# Substitutions in a nanobody modelled against a bacterial YXWGXW repeat protein

The target was a bacterial YXWGXW repeat-containing protein.

Target sequence: MPRLAAALLLFALAGGACARQALVPAPPPRLAVEVPPPAPGPEYTWLPGHWEWTGRRYAWTPGRWVQAPPGAEWEDGRWLKRPRGWIWLPGHWR

The site was rich in arginine and combined strand residues of the target, including Arg78, Leu80, Arg82 and Ile87, with loop residues Gln21, Ala22, Leu23 and Arg84. The binder was a 123-residue nanobody (VHH).

Starting binder sequence: QVQLVESGGGLAKPGGSLRLSCVATGTIGKIILSGWYRQAPGKDRELVAEILLLGSTSYADSVKGRFTISRDDAKNAVYLQMSDLKSEDTAVYYCNIEVLDSSDPDDEGKSYWGQGTRVTVSS

Predicted structure:
């Protein structure tokens, strides 16, 4: 039986040091104004910065250029207001 | 149009178990959060348990360690496993599911509620 699956699960859970999804009672701050640097090349897409909930506070994650998958379009993440707080909907390629 | 079908309620004795089920039917968008609420006679509706898009869960203090929320994304279903039931768990239980409808660019999601399923815990 594969023993590697258990080790991979532990790494995936430990990788939760990134922002975990939460229903945050406080609204996100206003978006920071960014001026993207020049693109490194024509296949790059600007991923805008966003506020990330750290478990205790909002922290700004700056925007960055990434190589887009062929034919893909980036859909920005957004904070969605709910009756009991705010939830982060991650960005994704479409 | 989304409809929620709740089941699994009924009569239980103290210390017993019940499993509530809530299945969303119809053409739905992405479920972004699901939860179970309850309302006892003469009391305000309270959140019992919820599960978010990426799987994070939370529980009311009164049910921690006894109740477990889970979901089956393939079936658009959310469940509440209730164990070690107490008379104070007697209430009407309501399923809540919030979905994102991608056809509206300003979509803040839609909230759906079940009709309620009664749970009675008595000796």

Residues are numbered sequentially along each chain, without an antibody numbering scheme. All structures and binding changes described here were computational predictions, not laboratory measurements.

Initially, all three of the binder's complementarity-determining regions (CDRs) met the target. CDR1 lay against target Leu80 and Arg82, CDR2 ran along the target's Gln21 loop and paired with Arg84, and CDR3 reached target Arg78 and Arg82. Each candidate was built from, and compared with, the best design at that point, termed the parent.

## Leu54→Ile

This CDR2 substitution was predicted to impair binding. Binder Leu54 had rested against target Gln21 and hydrogen-bonded to it through the backbone, but the candidate could not be placed reliably. Isoleucine is similarly hydrophobic but branches closer to the main chain, which may have disturbed that bond.

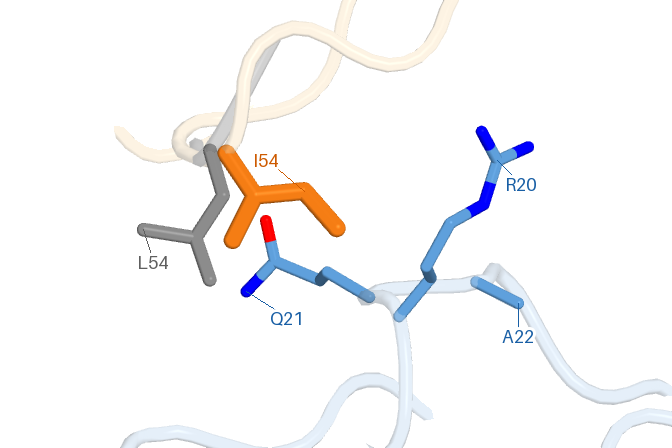
Leu54→Ile overlaid on the parent's pose near target Arg20, Gln21 and Ala22, with the old side chain gray, the new one orange and target residues blue. Only one of the repeated predictions is pictured each time, with dashes for its possible hydrogen bonds; the discussion ignores those that don't recur across predictions.

## Gly109→His

Histidine at this CDR3 position was predicted to impair binding. Binder Gly109 had only grazed target Arg82, and the candidate had no dependable pose, so the contacts offered little explanation. The loop may have needed glycine's small size or flexibility.

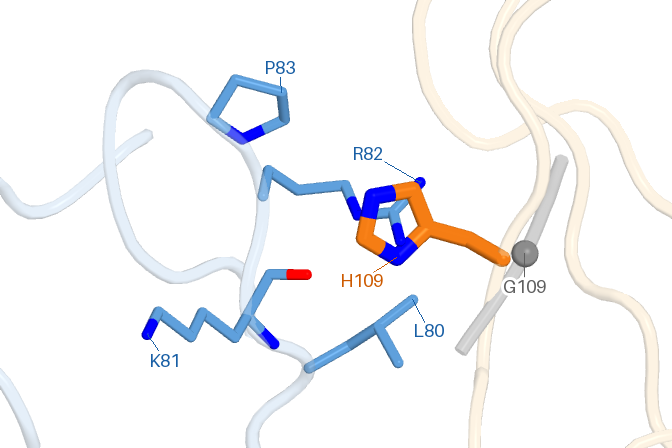
Gly109→His overlaid on the parent's pose beside target Leu80, Lys81, Arg82 and Pro83.

## Leu33→Glu + Leu53→Ile + Leu100→Met

Together, these substitutions, one in each CDR, were predicted to impair binding. Binder Leu33 and Leu100 had leaned on target Arg82 and Arg78, respectively, while the Leu53 backbone bonded to target Gln21. No reliable complex emerged. Although glutamate can pair with arginine, adding it near Arg82 did not compensate for whatever this combination disrupted.

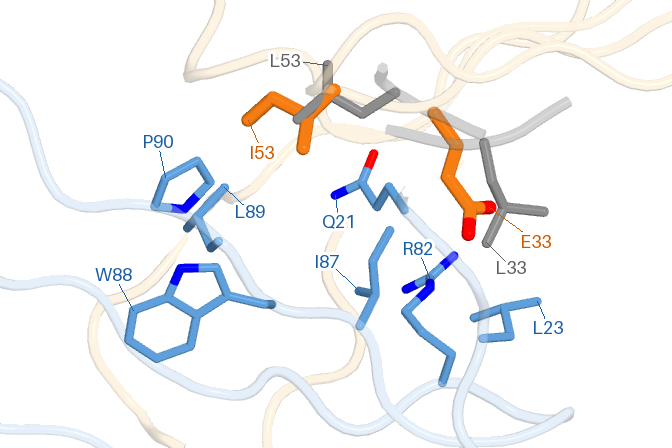
Leu53→Ile and Leu33→Glu with target residues including Gln21, Leu23, Arg82 and Leu89.

## Leu52→Ile + Ser56→Gly + Asp107→Leu

Impaired binding was predicted for this candidate. In CDR2, Leu52 had nestled among target Gln21, Ala22, Leu23 and Ile87, and Ser56 had hydrogen-bonded to the Gln21 backbone. CDR3 Asp107 made only marginal contact. The new pose was uncertain; reshaping the leucine and removing the serine hydroxyl were both plausible, but inseparable, causes.

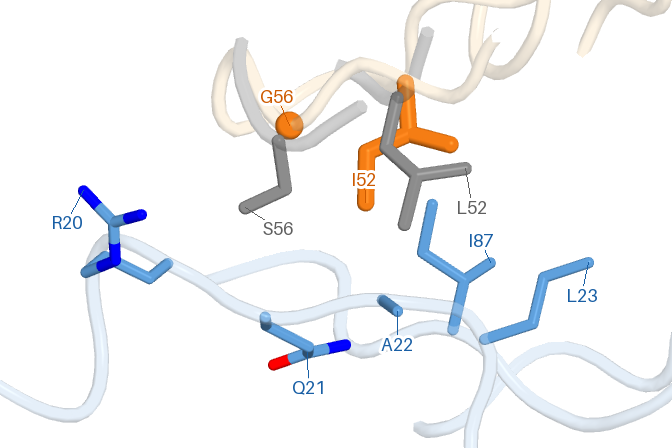
Leu52→Ile and Ser56→Gly with target Arg20, Gln21, Ala22, Leu23 and Ile87.

## Leu52→Pro

Proline at binder position 52 was predicted to impair binding. The leucine had bridged the target's Gln21–Leu23 loop and strand residue Ile87, and the candidate did not dock convincingly. Proline is shorter and restricts the backbone, so it probably could not fill the same largely nonpolar space.

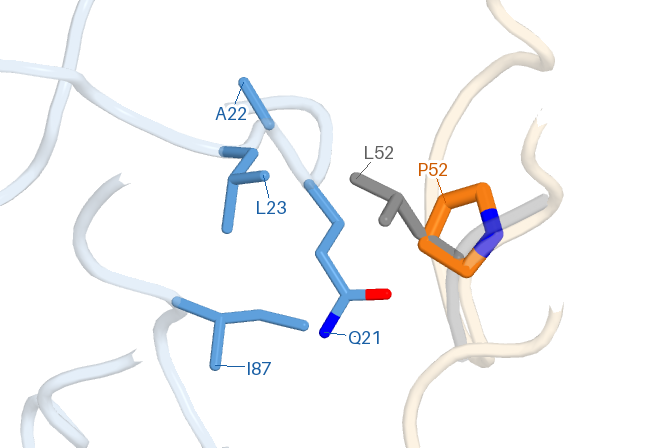
Leu52→Pro overlaid on the parent's pose among target Gln21, Ala22, Leu23 and Ile87.

## Ile32→Glu

This CDR1 substitution was predicted to impair binding. Binder Ile32 had made a hydrophobic contact with target Leu80, whereas the glutamate candidate had no well-defined placement. Even on a basic target, a carboxylate facing leucine would probably lose its surrounding water without gaining a partner.

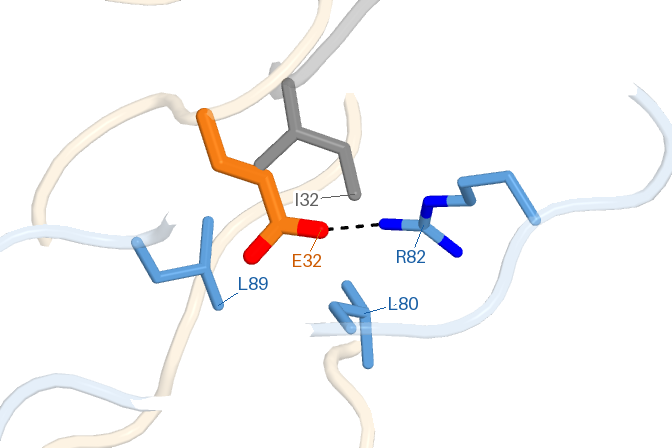
Ile32→Glu with target Leu80, Arg82 and Leu89.

## Leu53→Gly + Ser56→Asp + Glu108→Phe

The combination was predicted to impair binding. Binder Leu53 and Ser56 had hydrogen-bonded to target Gln21, and the backbone of CDR3 Glu108 to target Arg82. The new contacts could not be established. Glycine may have loosened CDR2, or phenylalanine may have suited the basic surroundings poorly, but neither effect was isolated.

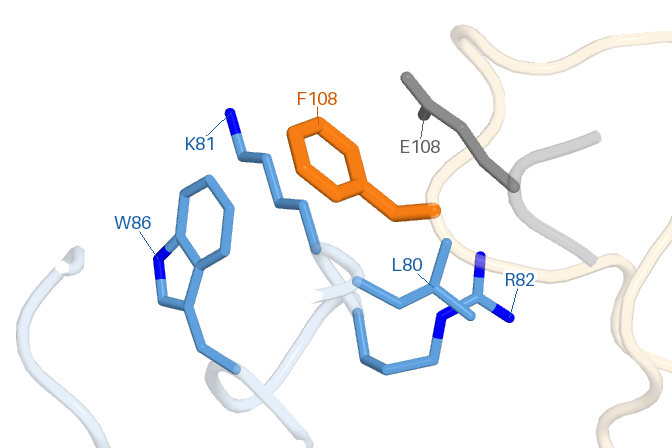
Glu108→Phe overlaid on the parent's pose near target Leu80, Lys81, Arg82 and Trp86.

## Gly29→Tyr

Tyrosine at this CDR1 position was predicted to improve binding, and the candidate became the parent. Binder Gly29 had no persistent target contact, whereas Tyr29 hydrogen-bonded to target Glu75. Its long, hydroxyl-tipped side chain apparently extended the interface to a strand residue beyond glycine's reach.

Other contacts shifted too. Binder Ile32 gained target Ile87, binder Leu33 exchanged target Arg82 for Leu23, and framework Tyr37 formed a hydrogen bond to target Arg84. The benefit may therefore have included a wider resettling of the interface.

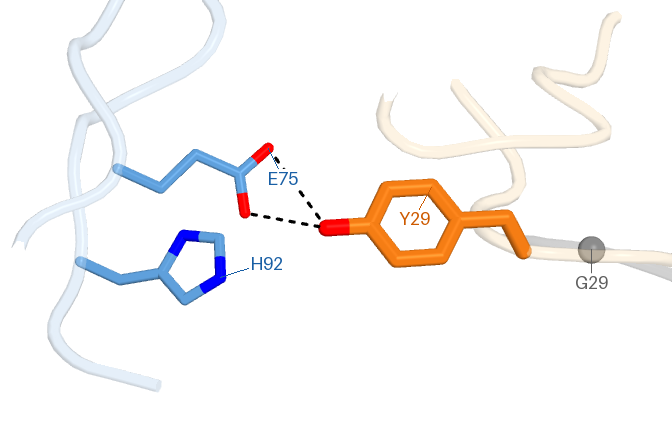
Gly29→Tyr with target Glu75 and His92.

## Glu50→Gln + Ser103→Ala + Asp104→Lys

Relative to the new parent, these substitutions were predicted to impair binding. CDR2 Glu50 had formed a salt bridge with target Arg84, which the neutral Gln50 merely brushed. In CDR3, Ala103 lost the serine's hydrogen bond to target Arg94, while position 104 stayed at the fringe of target Arg78. Losing polar partners while making the binder more positive probably suited these arginines poorly.

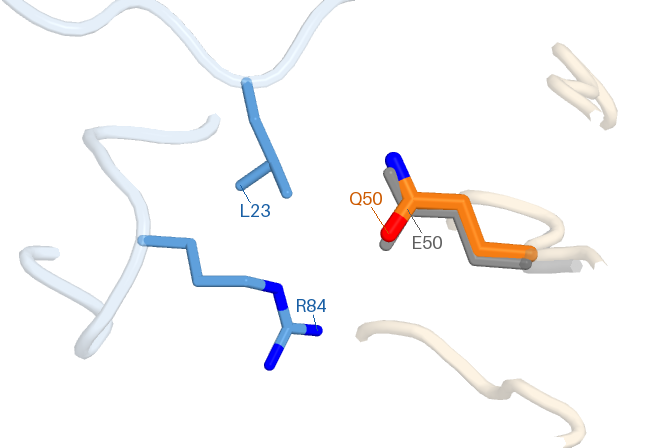
Glu50→Gln with target Leu23 and Arg84.

## Glu98→Phe

This CDR3 substitution was predicted to impair binding severely. Binder Glu98 had both lain against target Arg82 and formed a salt bridge with it. With phenylalanine, no credible pose remained. An aromatic ring can stack on arginine, but here it appeared to be a poor replacement for the charge pair.

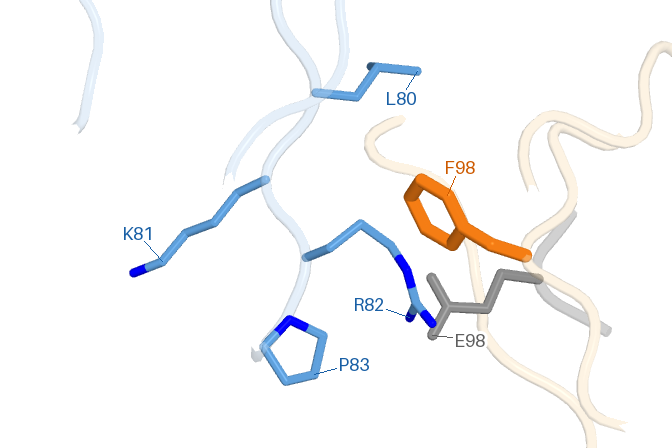
Glu98→Phe with target Leu80, Lys81, Arg82 and Pro83.

## Leu52→Thr + Ser103→Tyr + Glu108→Ile

Greatly impaired binding was predicted for this set. It shortened binder Leu52 where it met target Leu23 and Ile87, enlarged the serine that bonded to target Arg94, and replaced the glutamate whose backbone bonded to target Arg82. The complex became uncertain, and any of these changes could have contributed.

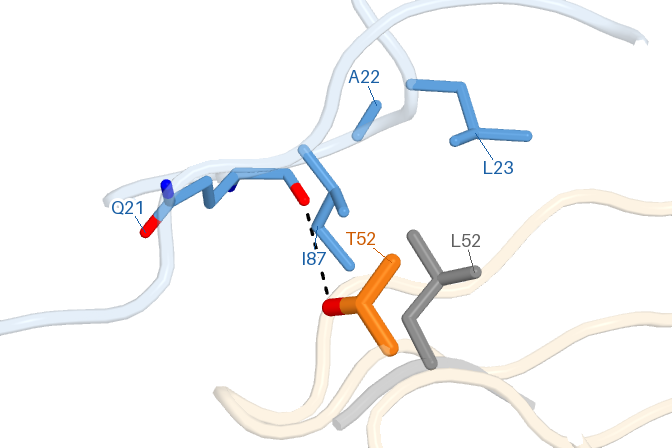
Leu52→Thr with target Gln21, Ala22, Leu23 and Ile87.

## Leu54→Ala

Truncating binder Leu54 was predicted to impair binding sharply. In this parent, the leucine contacted target Pro90 as well as Gln21, and the candidate lacked a trustworthy pose. Alanine can in principle make the same backbone hydrogen bond to Gln21, which suggested that the leucine side chain itself mattered.

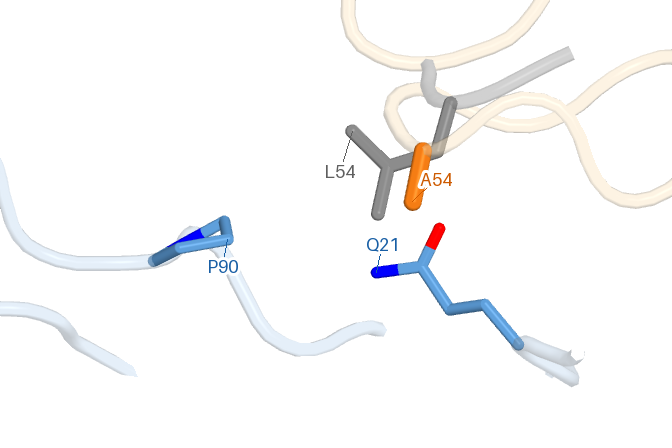
Leu54→Ala with target Gln21 and Pro90.

## Leu53→Tyr + Ser56→Asp + Ser103→Asp

These substitutions were predicted to improve binding greatly and were carried forward with Tyr29. Binder Tyr53 kept the backbone bond to target Gln21 and the contact with Leu89, and also reached target Pro90. Binder Asp56 preserved the hydrogen bond to the Gln21 backbone while adding a salt bridge to target Arg20. Binder Asp103 replaced a hydrogen bond to target Arg94 with a salt bridge.

Elsewhere, binder Lys30 paired with target Glu75 and the binder Asp104 backbone bonded to target Arg78, although binder Leu33 lost target Leu23. Broader nonpolar contact and better charge matching both plausibly helped, but their shares could not be separated. Ser56→Asp had also appeared in an earlier, unfavorable combination.

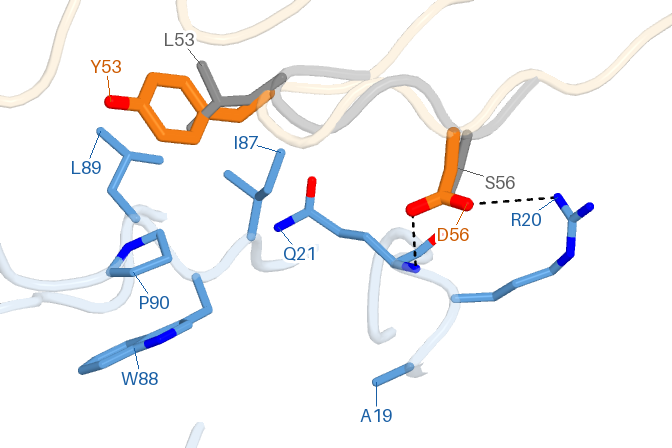
Leu53→Tyr and Ser56→Asp with target residues including Arg20, Gln21, Leu89 and Pro90.

## Tyr53→Gln + Leu54→Phe + Asp103→Leu

This candidate was predicted to impair binding by a wide margin. It removed the binder's ring from target Leu89 and Pro90, put a bulkier residue beside target Gln21, and eliminated the charge that paired with target Arg94. Each change was a possible cause, and no reliable pose was available to distinguish them.

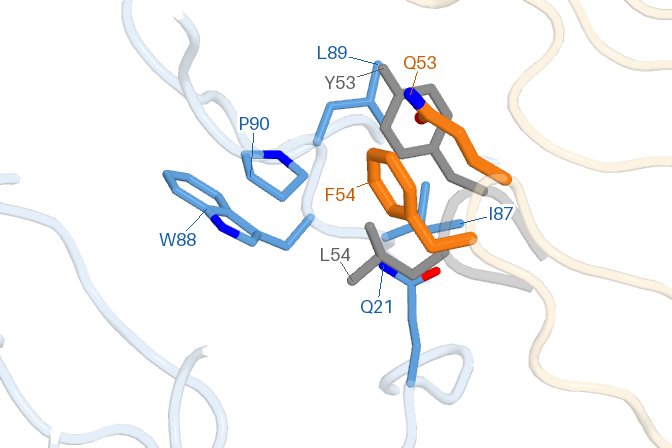
Leu54→Phe and Tyr53→Gln overlaid on the parent's pose near target residues including Gln21, Leu89 and Pro90.

## Asp107→Leu

On its own, this CDR3 substitution was predicted to impair binding strongly. Binder Asp107 had bonded to target Arg78 through its backbone, so that contact did not directly explain the side-chain preference. The candidate's placement was unresolved. Aspartate may have supported the loop's shape or its attraction to the basic surface.

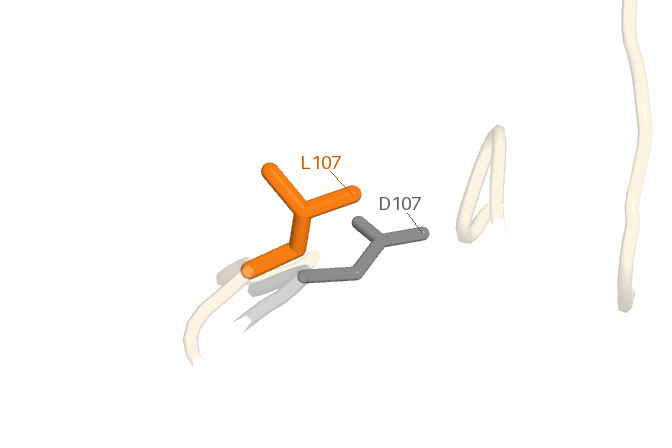
Asp107→Leu, with no target residue near enough to be drawn.

## Tyr53→Ile

Isoleucine at binder position 53 was predicted to impair binding severely. Where tyrosine had made a backbone bond to target Gln21 and covered Leu89 and Pro90, isoleucine only skimmed target Gln21, Ile87, Trp88 and Leu89. Binder Tyr29 and Lys30 also lost target Glu75, and binder Ile32 lost target Arg82. The smaller, β-branched residue thus seemed to unsettle CDR1 as well as CDR2.

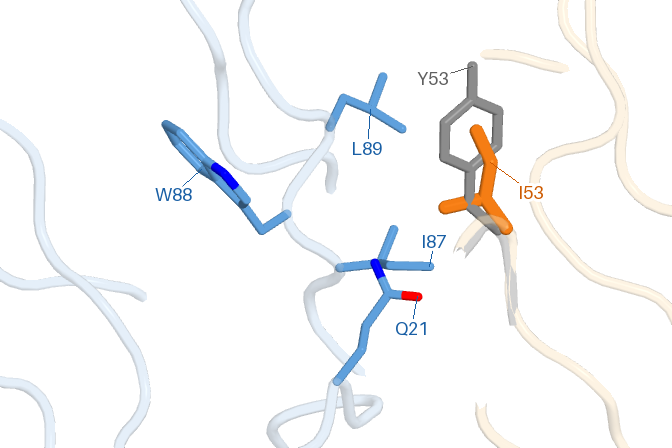
Tyr53→Ile, with the parent overlaid on the new pose, beside target Gln21, Ile87, Trp88 and Leu89.

## Ile32→Trp + Glu98→Trp + Lys110→Gln

A large impairment of binding was predicted for this combination. Binder Ile32 had fitted among target Leu80, Arg82 and Ile87, binder Glu98 had paired with Arg82, and CDR3 Lys110 was peripheral. No convincing complex formed. The tryptophans may have crowded this area, besides removing the salt bridge.

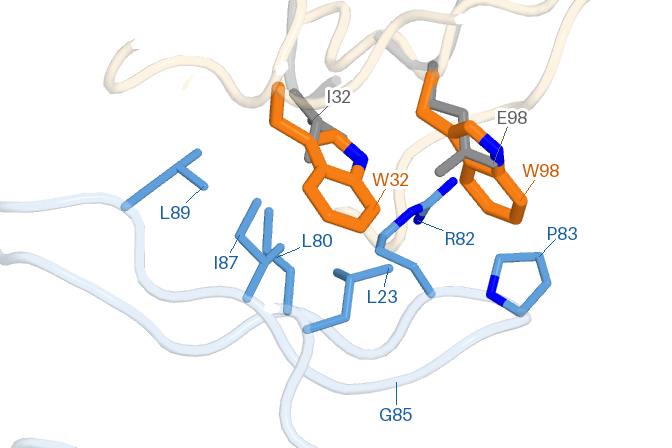
Ile32→Trp and Glu98→Trp overlaid on the parent's pose near target residues including Leu80, Arg82 and Ile87.

## Leu54→Tyr + Ser102→Gln + Pro105→Gln

Jointly, these substitutions were predicted to impair binding greatly. Binder Leu54 had engaged target Gln21 and Pro90, the CDR3 Pro105 backbone had bonded to target Arg78, and binder Ser102 had no lasting contact. The new pose was indeterminate. Excess bulk at position 54 or loss of proline's rigidity could have been responsible.

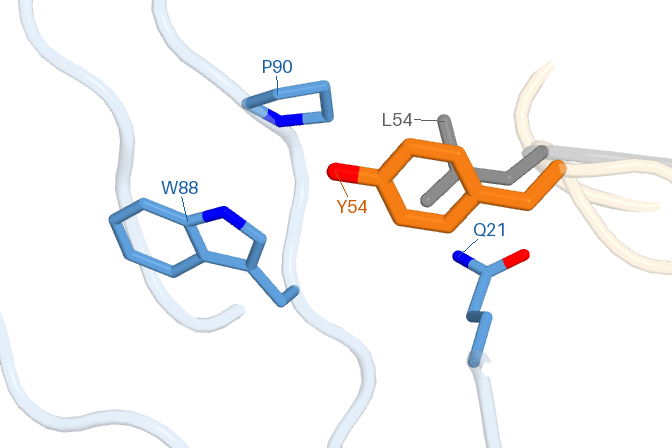
Leu54→Tyr with target Gln21, Trp88 and Pro90.

## Tyr53→Arg

Arginine in place of binder Tyr53 was predicted to impair binding strongly. The candidate could not be positioned with confidence. A flexible, positively charged side chain was probably a poor substitute for a ring lying on target Leu89 and Pro90, particularly at an already basic site.

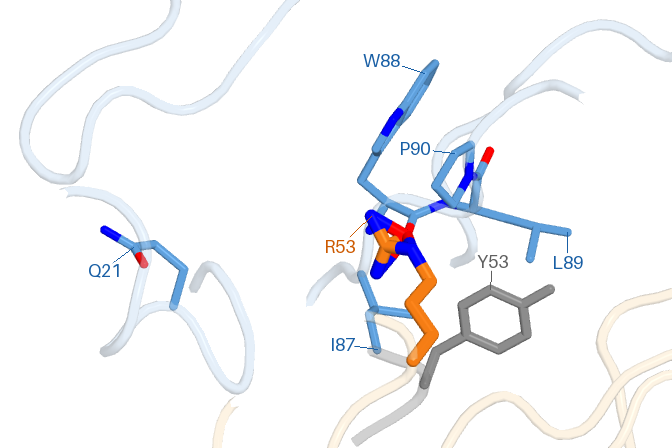
Tyr53→Arg with target Gln21, Ile87, Trp88, Leu89 and Pro90.

## Gly29→Tyr + Leu53→Tyr + Ser56→Asp + Ser103→Asp

The best design overall carried these four substitutions. Together they were predicted to improve binding greatly over the starting nanobody, and the interface was modelled with confidence.

Final binder sequence: QVQLVESGGGLAKPGGSLRLSCVATGTIYKIILSGWYRQAPGKDRELVAEILYLGDTSYADSVKGRFTISRDDAKNAVYLQMSDLKSEDTAVYYCNIEVLDSDDPDDEGKSYWGQGTRVTVSS

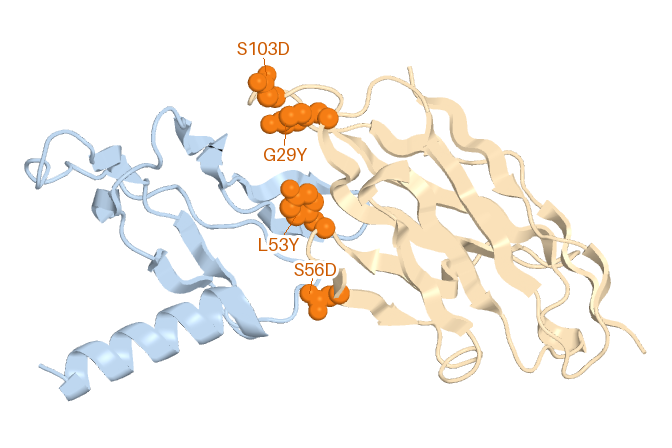
The whole final complex, with the target pale blue, the binder pale orange and the side chains that differ from the start shown as orange spheres.

The predictions favored a closely fitted hydrophobic center surrounded by acidic partners for the target's arginines. The center used binder Ile32 against target Leu80 and Ile87, binder Leu52 between the target's Gln21 loop and Ile87, and binder Leu54 against target Gln21 and Pro90. Medium-sized aliphatic side chains were favored at these positions, whereas the best design had tyrosine at position 53, over target Leu89 and Pro90.

Around this center, binder Glu50, Asp56, Glu98 and Asp103 paired with target Arg84, Arg20, Arg82 and Arg94, respectively; of these, only Glu98 was tested alone. Target Glu75 took a hydrogen bond from binder Tyr29 and a salt bridge from binder Lys30. Backbone hydrogen bonds tied CDR2 to target Gln21 and CDR3 to target Arg78 and Arg82, so the shapes of both loops probably mattered.

Single substitutions in the binder argued against glutamate at 32, proline at 52, isoleucine or arginine at 53, isoleucine or alanine at 54, histidine at 109, and hydrophobic replacements for Glu98 or Asp107. Large aromatics at 32 or 54, and a shift toward positive charge opposite the arginines, were also disfavored, although only in combination with other changes.